# Substitutions in a minibinder against a MarR-type helix-turn-helix protein

Target, a MarR-type helix-turn-helix domain-containing protein from Pseudomonadota: MPIRSKCACTRVRRAARVLTSLYDEALATTGLTIAQFALLRAVGRLETPNVSELAEEMALERSTLGRNVLVLQRMRLLDVTEGDDLRARRITMTTRAQRLVSSCLPKWEQAQRKVEARLGKEGVSTLFGLLERLEAVT

Starting binder, 81 residues: NELRELIREFRQHLADFREISGLFIEELAELRRKYRRASGAERERYREDIADLRAQVRRFLIGNFRYFVRIFARFRRAARQ

Computed backbone of the complex, before any changes:
Amino acid sequence: MPIRSKCACTRVRRAARVLTSLYDEALATTGLTIAQFALLRAVGRLETPNVSELAEEMALERSTLGRNVLVLQRMRLLDVTEGDDLRARRITMTTRAQRLVSSCLPKWEQAQRKVEARLGKEGVSTLFGLLERLEAVT
Amino acid sequence: NELRELIREFRQHLADFREISGLFIEELAELRRKYRRASGAERERYREDIADLRAQVRRFLIGNFRYFVRIFARFRRAARQ
Repeated sequence: MPIRSKCACTRVRRAARVLTSLYDEALATTGLTIAQFALLRAVGRLETPNVSELAEEMALERSTLGRNVLVLQRMRLLDVTEGDDLRARRITMTTRAQRLVSSCLPKWEQAQRKVEARLGKEGVSTLFGLLERLEAVT
Repeated sequence: NELRELIREFRQHLADFREISGLFIEELAELRRKYRRASGAERERYREDIADLRAQVRRFLIGNFRYFVRIFARFRRAARQ
């Protein structure tokens, strides 16, 4: 057994990087990262959100979320519409993004199954419970 | 039949591959322009964005290479029927 840090932050960050790589690999042929896929799905769930609503949903700072939206807009996966109110711009998925998200779902599910195979059903349940407790600290 | 479906699948995948590749090329070029004009913390942020995009492109290319290998094998099986 290799010696590992006892720092909870370090351990969770390492695990997050491993999981990010796993999901990014599963989505590779679509050109999306797991972060981009999650953002597109959030836009679909919220039905034409503005930047503030989307940032709250993603638990991201508005500036970080805005940069992520701009990247996806340049990739022609998001449209940002202008309204009469300059404070309220709406974000929607393009038809191309809807197609890509649909093709990503089975690949995402495959990554989910790999996590379950590694941890077991009880292991996944325990992990989620512990993460919820950690998130409640703040 | 099976061969006609494989051809249709391949055509759609190739079209998507071409389009996404073009968008990556454009985004990388844009990030490089911003990097060259930036300084300080802004320049460091663009450097990381470029590294992240290059990693995304690498996964995309490798993933598609593996897809093309698999679909070629499927074409060979279909041709034997």

The site centred on target residues Asp24 to Thr33, where a helix ends in a loop around Gly31. Target Arg74 and Arg96 offered positive charges nearby. The binder approached with two helices. All structures and binding effects described here were computed, not measured.

## 1. Glu27Lys

Glu27, in the binder's first helix, formed a salt bridge with target Arg74. Lysine was predicted to weaken affinity, and no reliable binding pose emerged. The charge reversal probably turned attraction into repulsion.

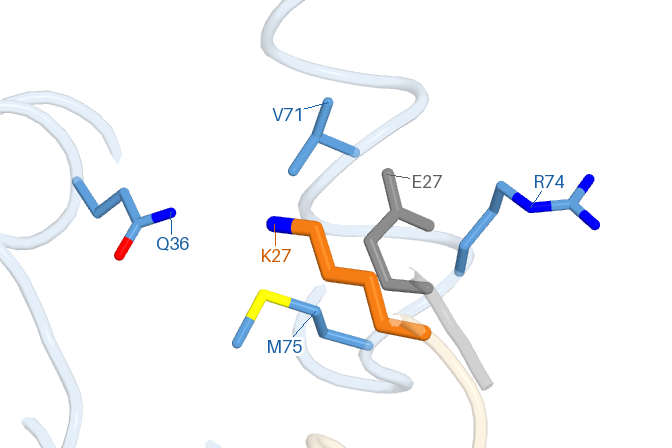
Glu27Lys near target Arg74 and Met75, with the old side chain gray, the new one orange and target residues blue. Only one of the repeated predictions is pictured each time, with dashes for its possible hydrogen bonds; the text counts only contacts that most of the models share.

## 2. Glu19Gln

First-helix Glu19 lay against target Arg96 and made a salt bridge with it. For predicted binding, glutamine was detrimental, and the mutant could not be placed with confidence. Glutamine keeps glutamate's size, so the missing charge was the likely cause.

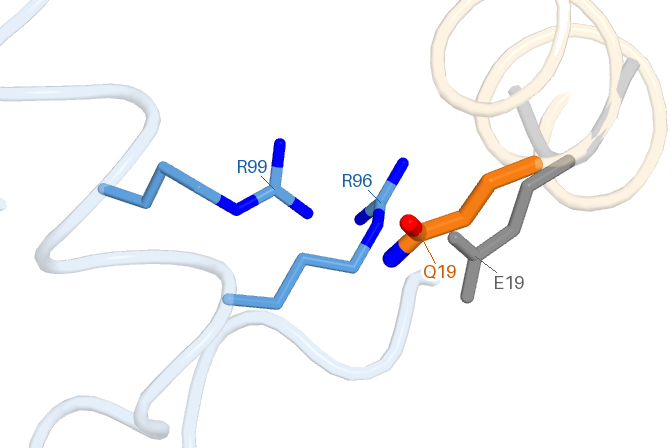
Glu19Gln, overlaid on the earlier pose, with target Arg96 and Arg99.

## 3. Asp16Asn + Arg45Gln

Neither Asp16, in the first helix, nor Arg45, in the second, touched the target consistently. The pair left the binder's predicted hold about as it was, and was not kept. Asn16 grazed target Thr29, Thr30 and Leu100, while Gln45 rested against target Arg67. New contacts alone did not ensure a gain.

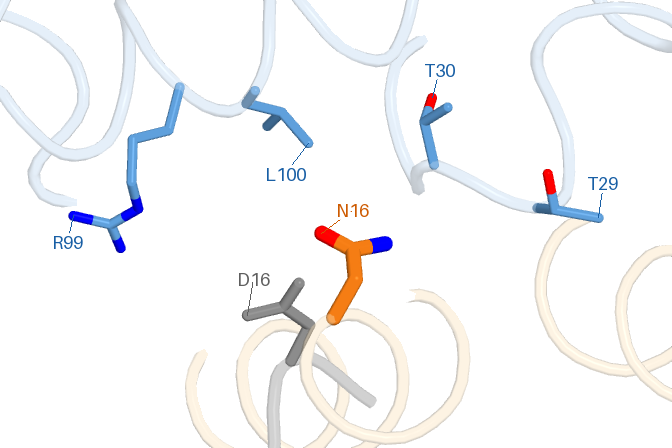
Asp16Asn with target Thr29, Thr30 and Leu100.

## 4. Gly63Gln

Second-helix Gly63 made glancing contact with target Ala28 and Thr29. Glutamine lowered predicted affinity and left the pose uncertain. The helices probably approached too closely here to admit a long side chain.

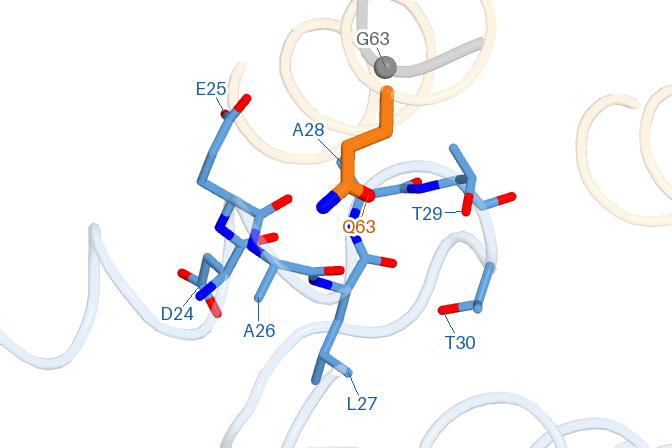
Gly63Gln, overlaid on the earlier pose, with target Asp24 through Thr30.

## 5. Glu19Lys + Arg66Met

Glu19 paired with target Arg96, and second-helix Arg66 with target Glu25. The combination was detrimental to computed binding and gave no dependable pose. Lysine facing arginine would be expected to repel, and methionine cannot form a salt bridge, but their separate costs were unresolved.

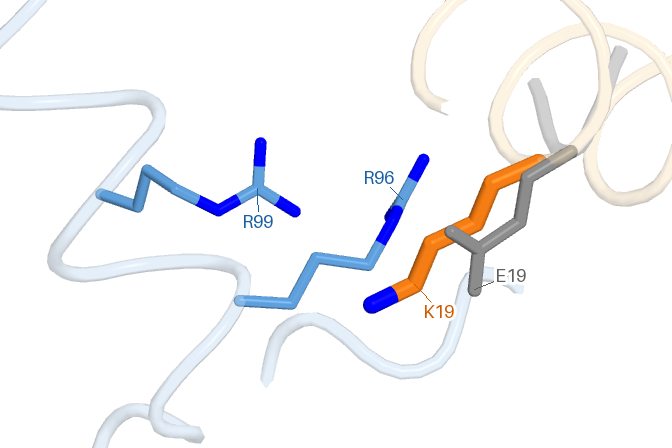
Glu19Lys, overlaid on the earlier pose, with target Arg96 and Arg99.

## 6. Ile20Glu

First-helix Ile20 brushed target Thr30 and Gly31. Glutamate loosened the predicted hold, and the mutant's position became doubtful. A carboxylate pressed toward this uncharged stretch would probably lose water without gaining a compensating partner.

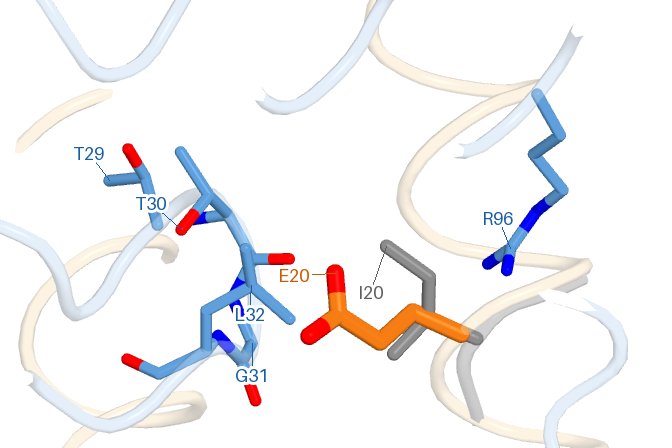
Ile20Glu, overlaid on the earlier pose, with target Thr30, Gly31 and Arg96.

## 7. Asp16Asn

Asp16, which lacked a steady target contact, was now changed alone. Asparagine improved predicted affinity, and this mutant became the running best. Asn16 lightly touched target Thr29, Thr30 and Leu100. A neutral amide may suit a helix end better than a carboxylate, since exposed backbone carbonyls there favor hydrogen-bond donors. The contacts did not explain why mutant 3 had missed this gain.

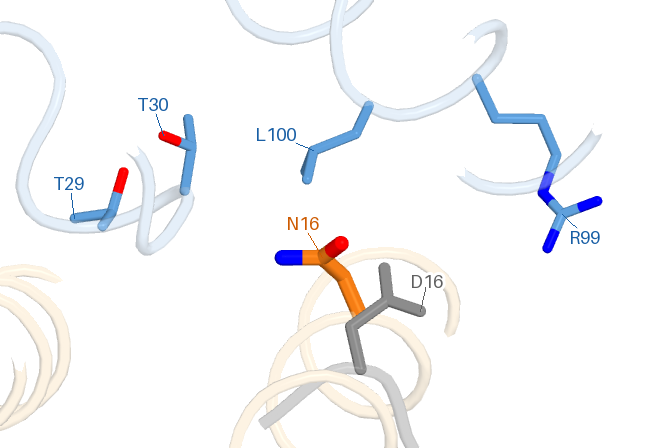
Asp16Asn with target Thr29, Thr30, Arg99 and Leu100.

## 8. Asn16Lys + Phe60Leu

Asn16 skimmed target Thr29, Thr30 and Leu100, while second-helix Phe60 covered target Thr29, Thr30 and Gly31. For predicted binding, the pair was strongly detrimental, and no trustworthy pose remained. Leucine may have covered the loop less well than a flat ring, or lysine may have brought unwelcome charge near target Arg96.

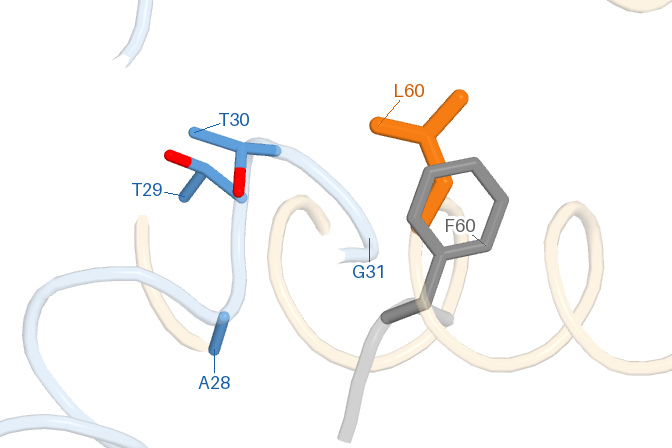
Phe60Leu with target Ala28 through Gly31.

## 9. Glu26Asp

First-helix Glu26 formed a salt bridge with target Arg76. Aspartate left the modelled hold essentially unchanged and was not adopted. The shorter side chain no longer reached the target consistently, suggesting that this bridge contributed little.

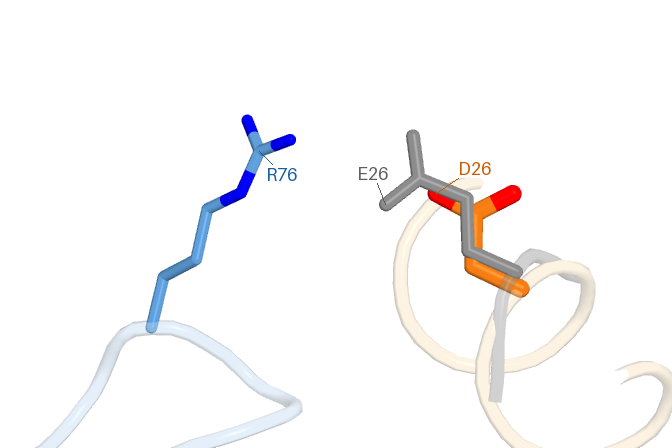
Glu26Asp with target Arg76.

## 10. Glu27Arg + Arg66Gln

Glu27 leaned on target Arg74 and paired with its charge, while Arg66 only grazed target Glu25. The mutant was predicted to bind more weakly. Arg27 just reached target Val71, and Gln66 had no steady partner. Binder Leu23 and Phe24 also lost their packing against target Arg96 and Met75, respectively. Charge reversal at 27 was a plausible cause, as in mutant 1, though not isolated here.

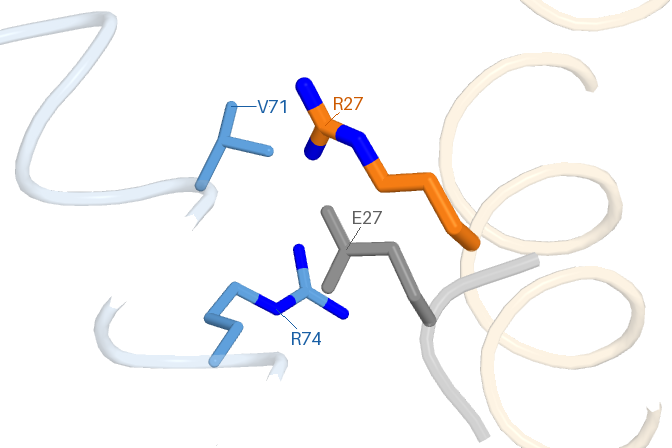
Glu27Arg with target Val71 and Arg74.

## 11. Ile20Met + Arg70Asp

Ile20 lightly touched target Thr30, Gly31 and Leu100, whereas second-helix Arg70 had no regular contact. The pair was highly beneficial to predicted binding and was carried into a new running best.

Met20 settled against target Gly31, while Asp70 stayed clear. Binder Asn16 gained hydrogen bonds to the backbone of target Thr29 and Thr30, and binder Arg59 packed against target Glu25, although binder Leu23 left target Arg96. Flexible, unbranched methionine may have seated the helix better, and Asp70 may have helped by making the binder less positive toward an arginine-rich target. Neither was tested alone.

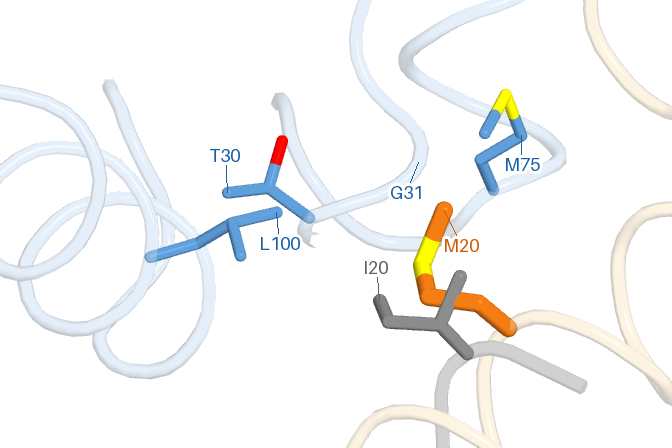
Ile20Met with target Thr30, Gly31, Met75 and Leu100.

## 12. Glu30Gln + Phe60Thr

First-helix Glu30 just reached target Arg74, and Phe60 lay over target Thr29 to Gly31. The predicted hold became much looser than that of the running best, with no convincing pose. Small, polar threonine probably could not replace the ring's broad surface, though the lost charge at 30 may also have mattered.

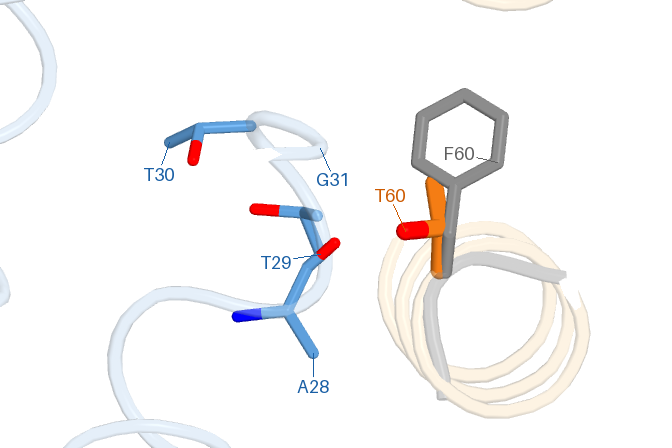
Phe60Thr, overlaid on the earlier pose, with target Ala28 through Gly31.

## 13. Glu27Ala + Phe60Asn

Glu27 supplied the salt bridge to target Arg74, and Phe60 the cover for target Thr29 to Gly31. Together, the substitutions weakened predicted affinity.

Ala27 still touched Arg74, while Asn60 hydrogen-bonded to the backbone of target Ala28 and Thr29 and packed against Gly31. Binder His13, Leu23 and Glu26 gained contacts with target Thr29, Arg96 and Arg76, respectively, and binder Arg59 slipped off target Glu25. The gains apparently did not repay the combined loss of a charge pair and an aromatic ring.

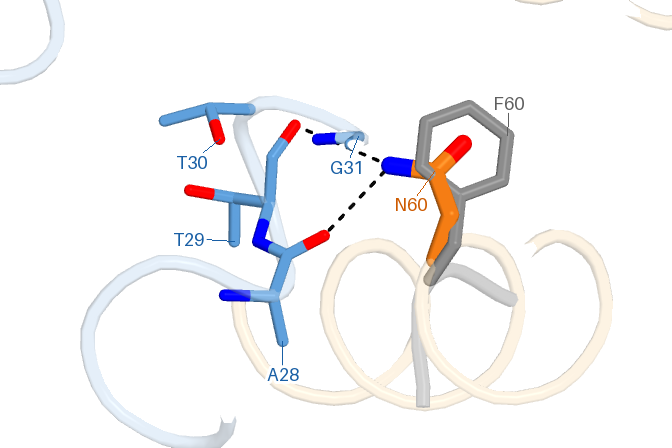
Phe60Asn with target Ala28 through Gly31.

## 14. Glu30Tyr

Glu30 made only marginal contact with target Arg74. Tyrosine was beneficial to computed binding, and the mutant became the running best. Tyr30 packed against Arg74, binder Glu26 regained its bridge to target Arg76, and the positive charge of binder Lys34 no longer sat near Arg74. An aromatic face can attract a guanidinium group, so tyrosine probably engaged this arginine better than a poorly placed carboxylate had.

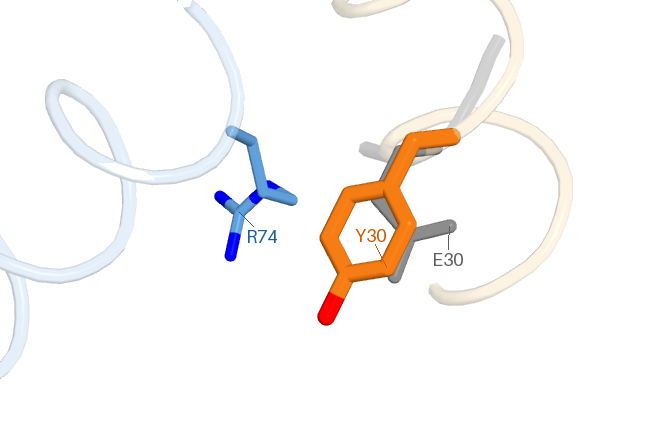
Glu30Tyr with target Arg74.

## 15. Ser39Gly + Val69Arg

Ser39, in the binder's connecting loop, and Val69, in its second helix, made no lasting target contacts. The pair left the predicted hold much as it was and was set aside. Neither replacement engaged the target, which probably explained the tolerance.

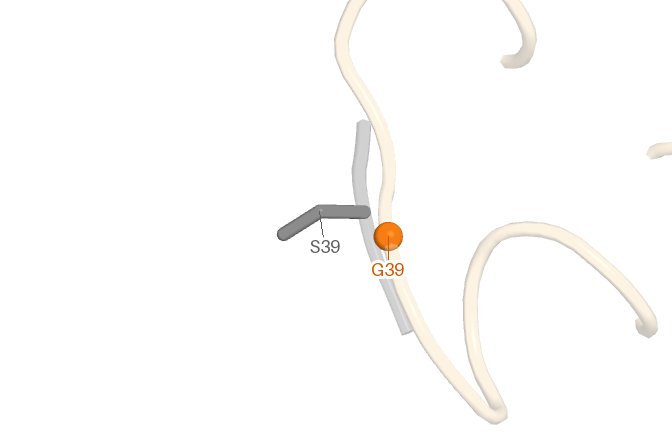
Ser39Gly, with no target residue close enough to be drawn.

## 16. Arg45Gln + Gly63Ala

Arg45 now lay against target Arg67, bringing like charges together, and Gly63 brushed target Thr29. Predicted affinity stayed about the same, and the running best stood. Gln45 barely reached Arg67, while Ala63 packed against target Ala28 and Thr29. There seemed to be room for a methyl group where glutamine had fared poorly.

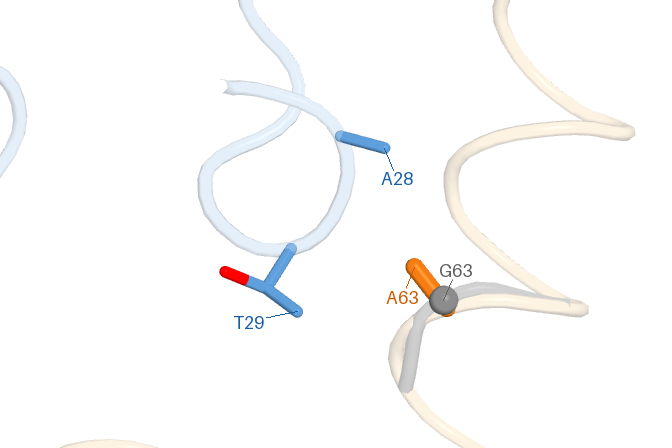
Gly63Ala with target Ala28 and Thr29.

## 17. Arg45Gln

Arg45, beside target Arg67, was here replaced alone. For predicted binding, glutamine was neutral, and it was not retained. Gln45 kept the packing without the like charge, suggesting that any repulsion had been minor.

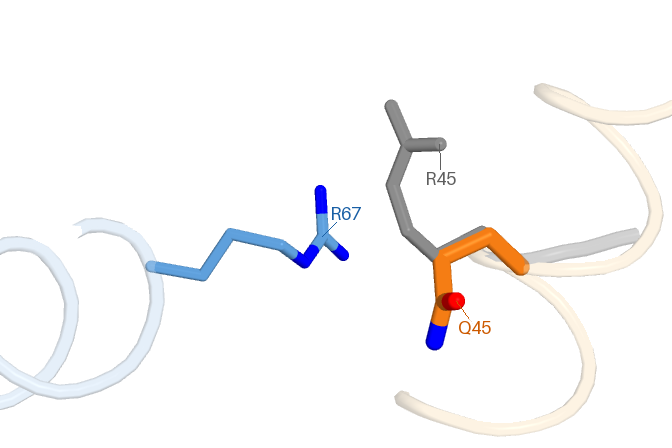
Arg45Gln with target Arg67.

## The resulting design

Mutant 14 was the best overall, carrying Asp16Asn + Ile20Met + Glu30Tyr + Arg70Asp. It was predicted to bind far better than the starting design, with a confidently modelled interface.

Its sequence: NELRELIREFRQHLANFREMSGLFIEELAYLRRKYRRASGAERERYREDIADLRAQVRRFLIGNFRYFVDIFARFRRAARQ

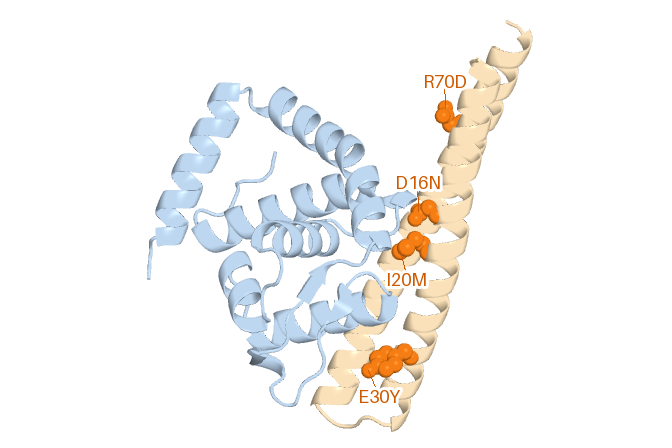
The final complex, with the target pale blue, the binder pale orange and side chains that differ from the start as orange spheres.

## What the target wants from a binder

The predictions favored uncharged side chains around target Thr29 to Gly31. Binder Met20, Phe24 and Phe60 supplied nonpolar cover, while the amides of Asn16, Gln56 and Asn64 hydrogen-bonded to the backbone. Every mutant lacking Phe60 fared worse, although each carried a second substitution. Position 63 suited glycine or alanine.

Around this centre, the predictions favored glutamate at binder positions 19 and 27, facing target Arg96 and Arg74, with tyrosine at 30 also engaging Arg74. Binder Arg59 and Arg66 paired with target Asp24 and Glu25, though their individual worth was untested. The contacts at binder positions 26 and 45 mattered little.

The changes to avoid, by these predictions, were removing the charge at 19, reversing it at 27, placing an acid at 20, crowding 63 with a long side chain, and probably giving up the ring at 60.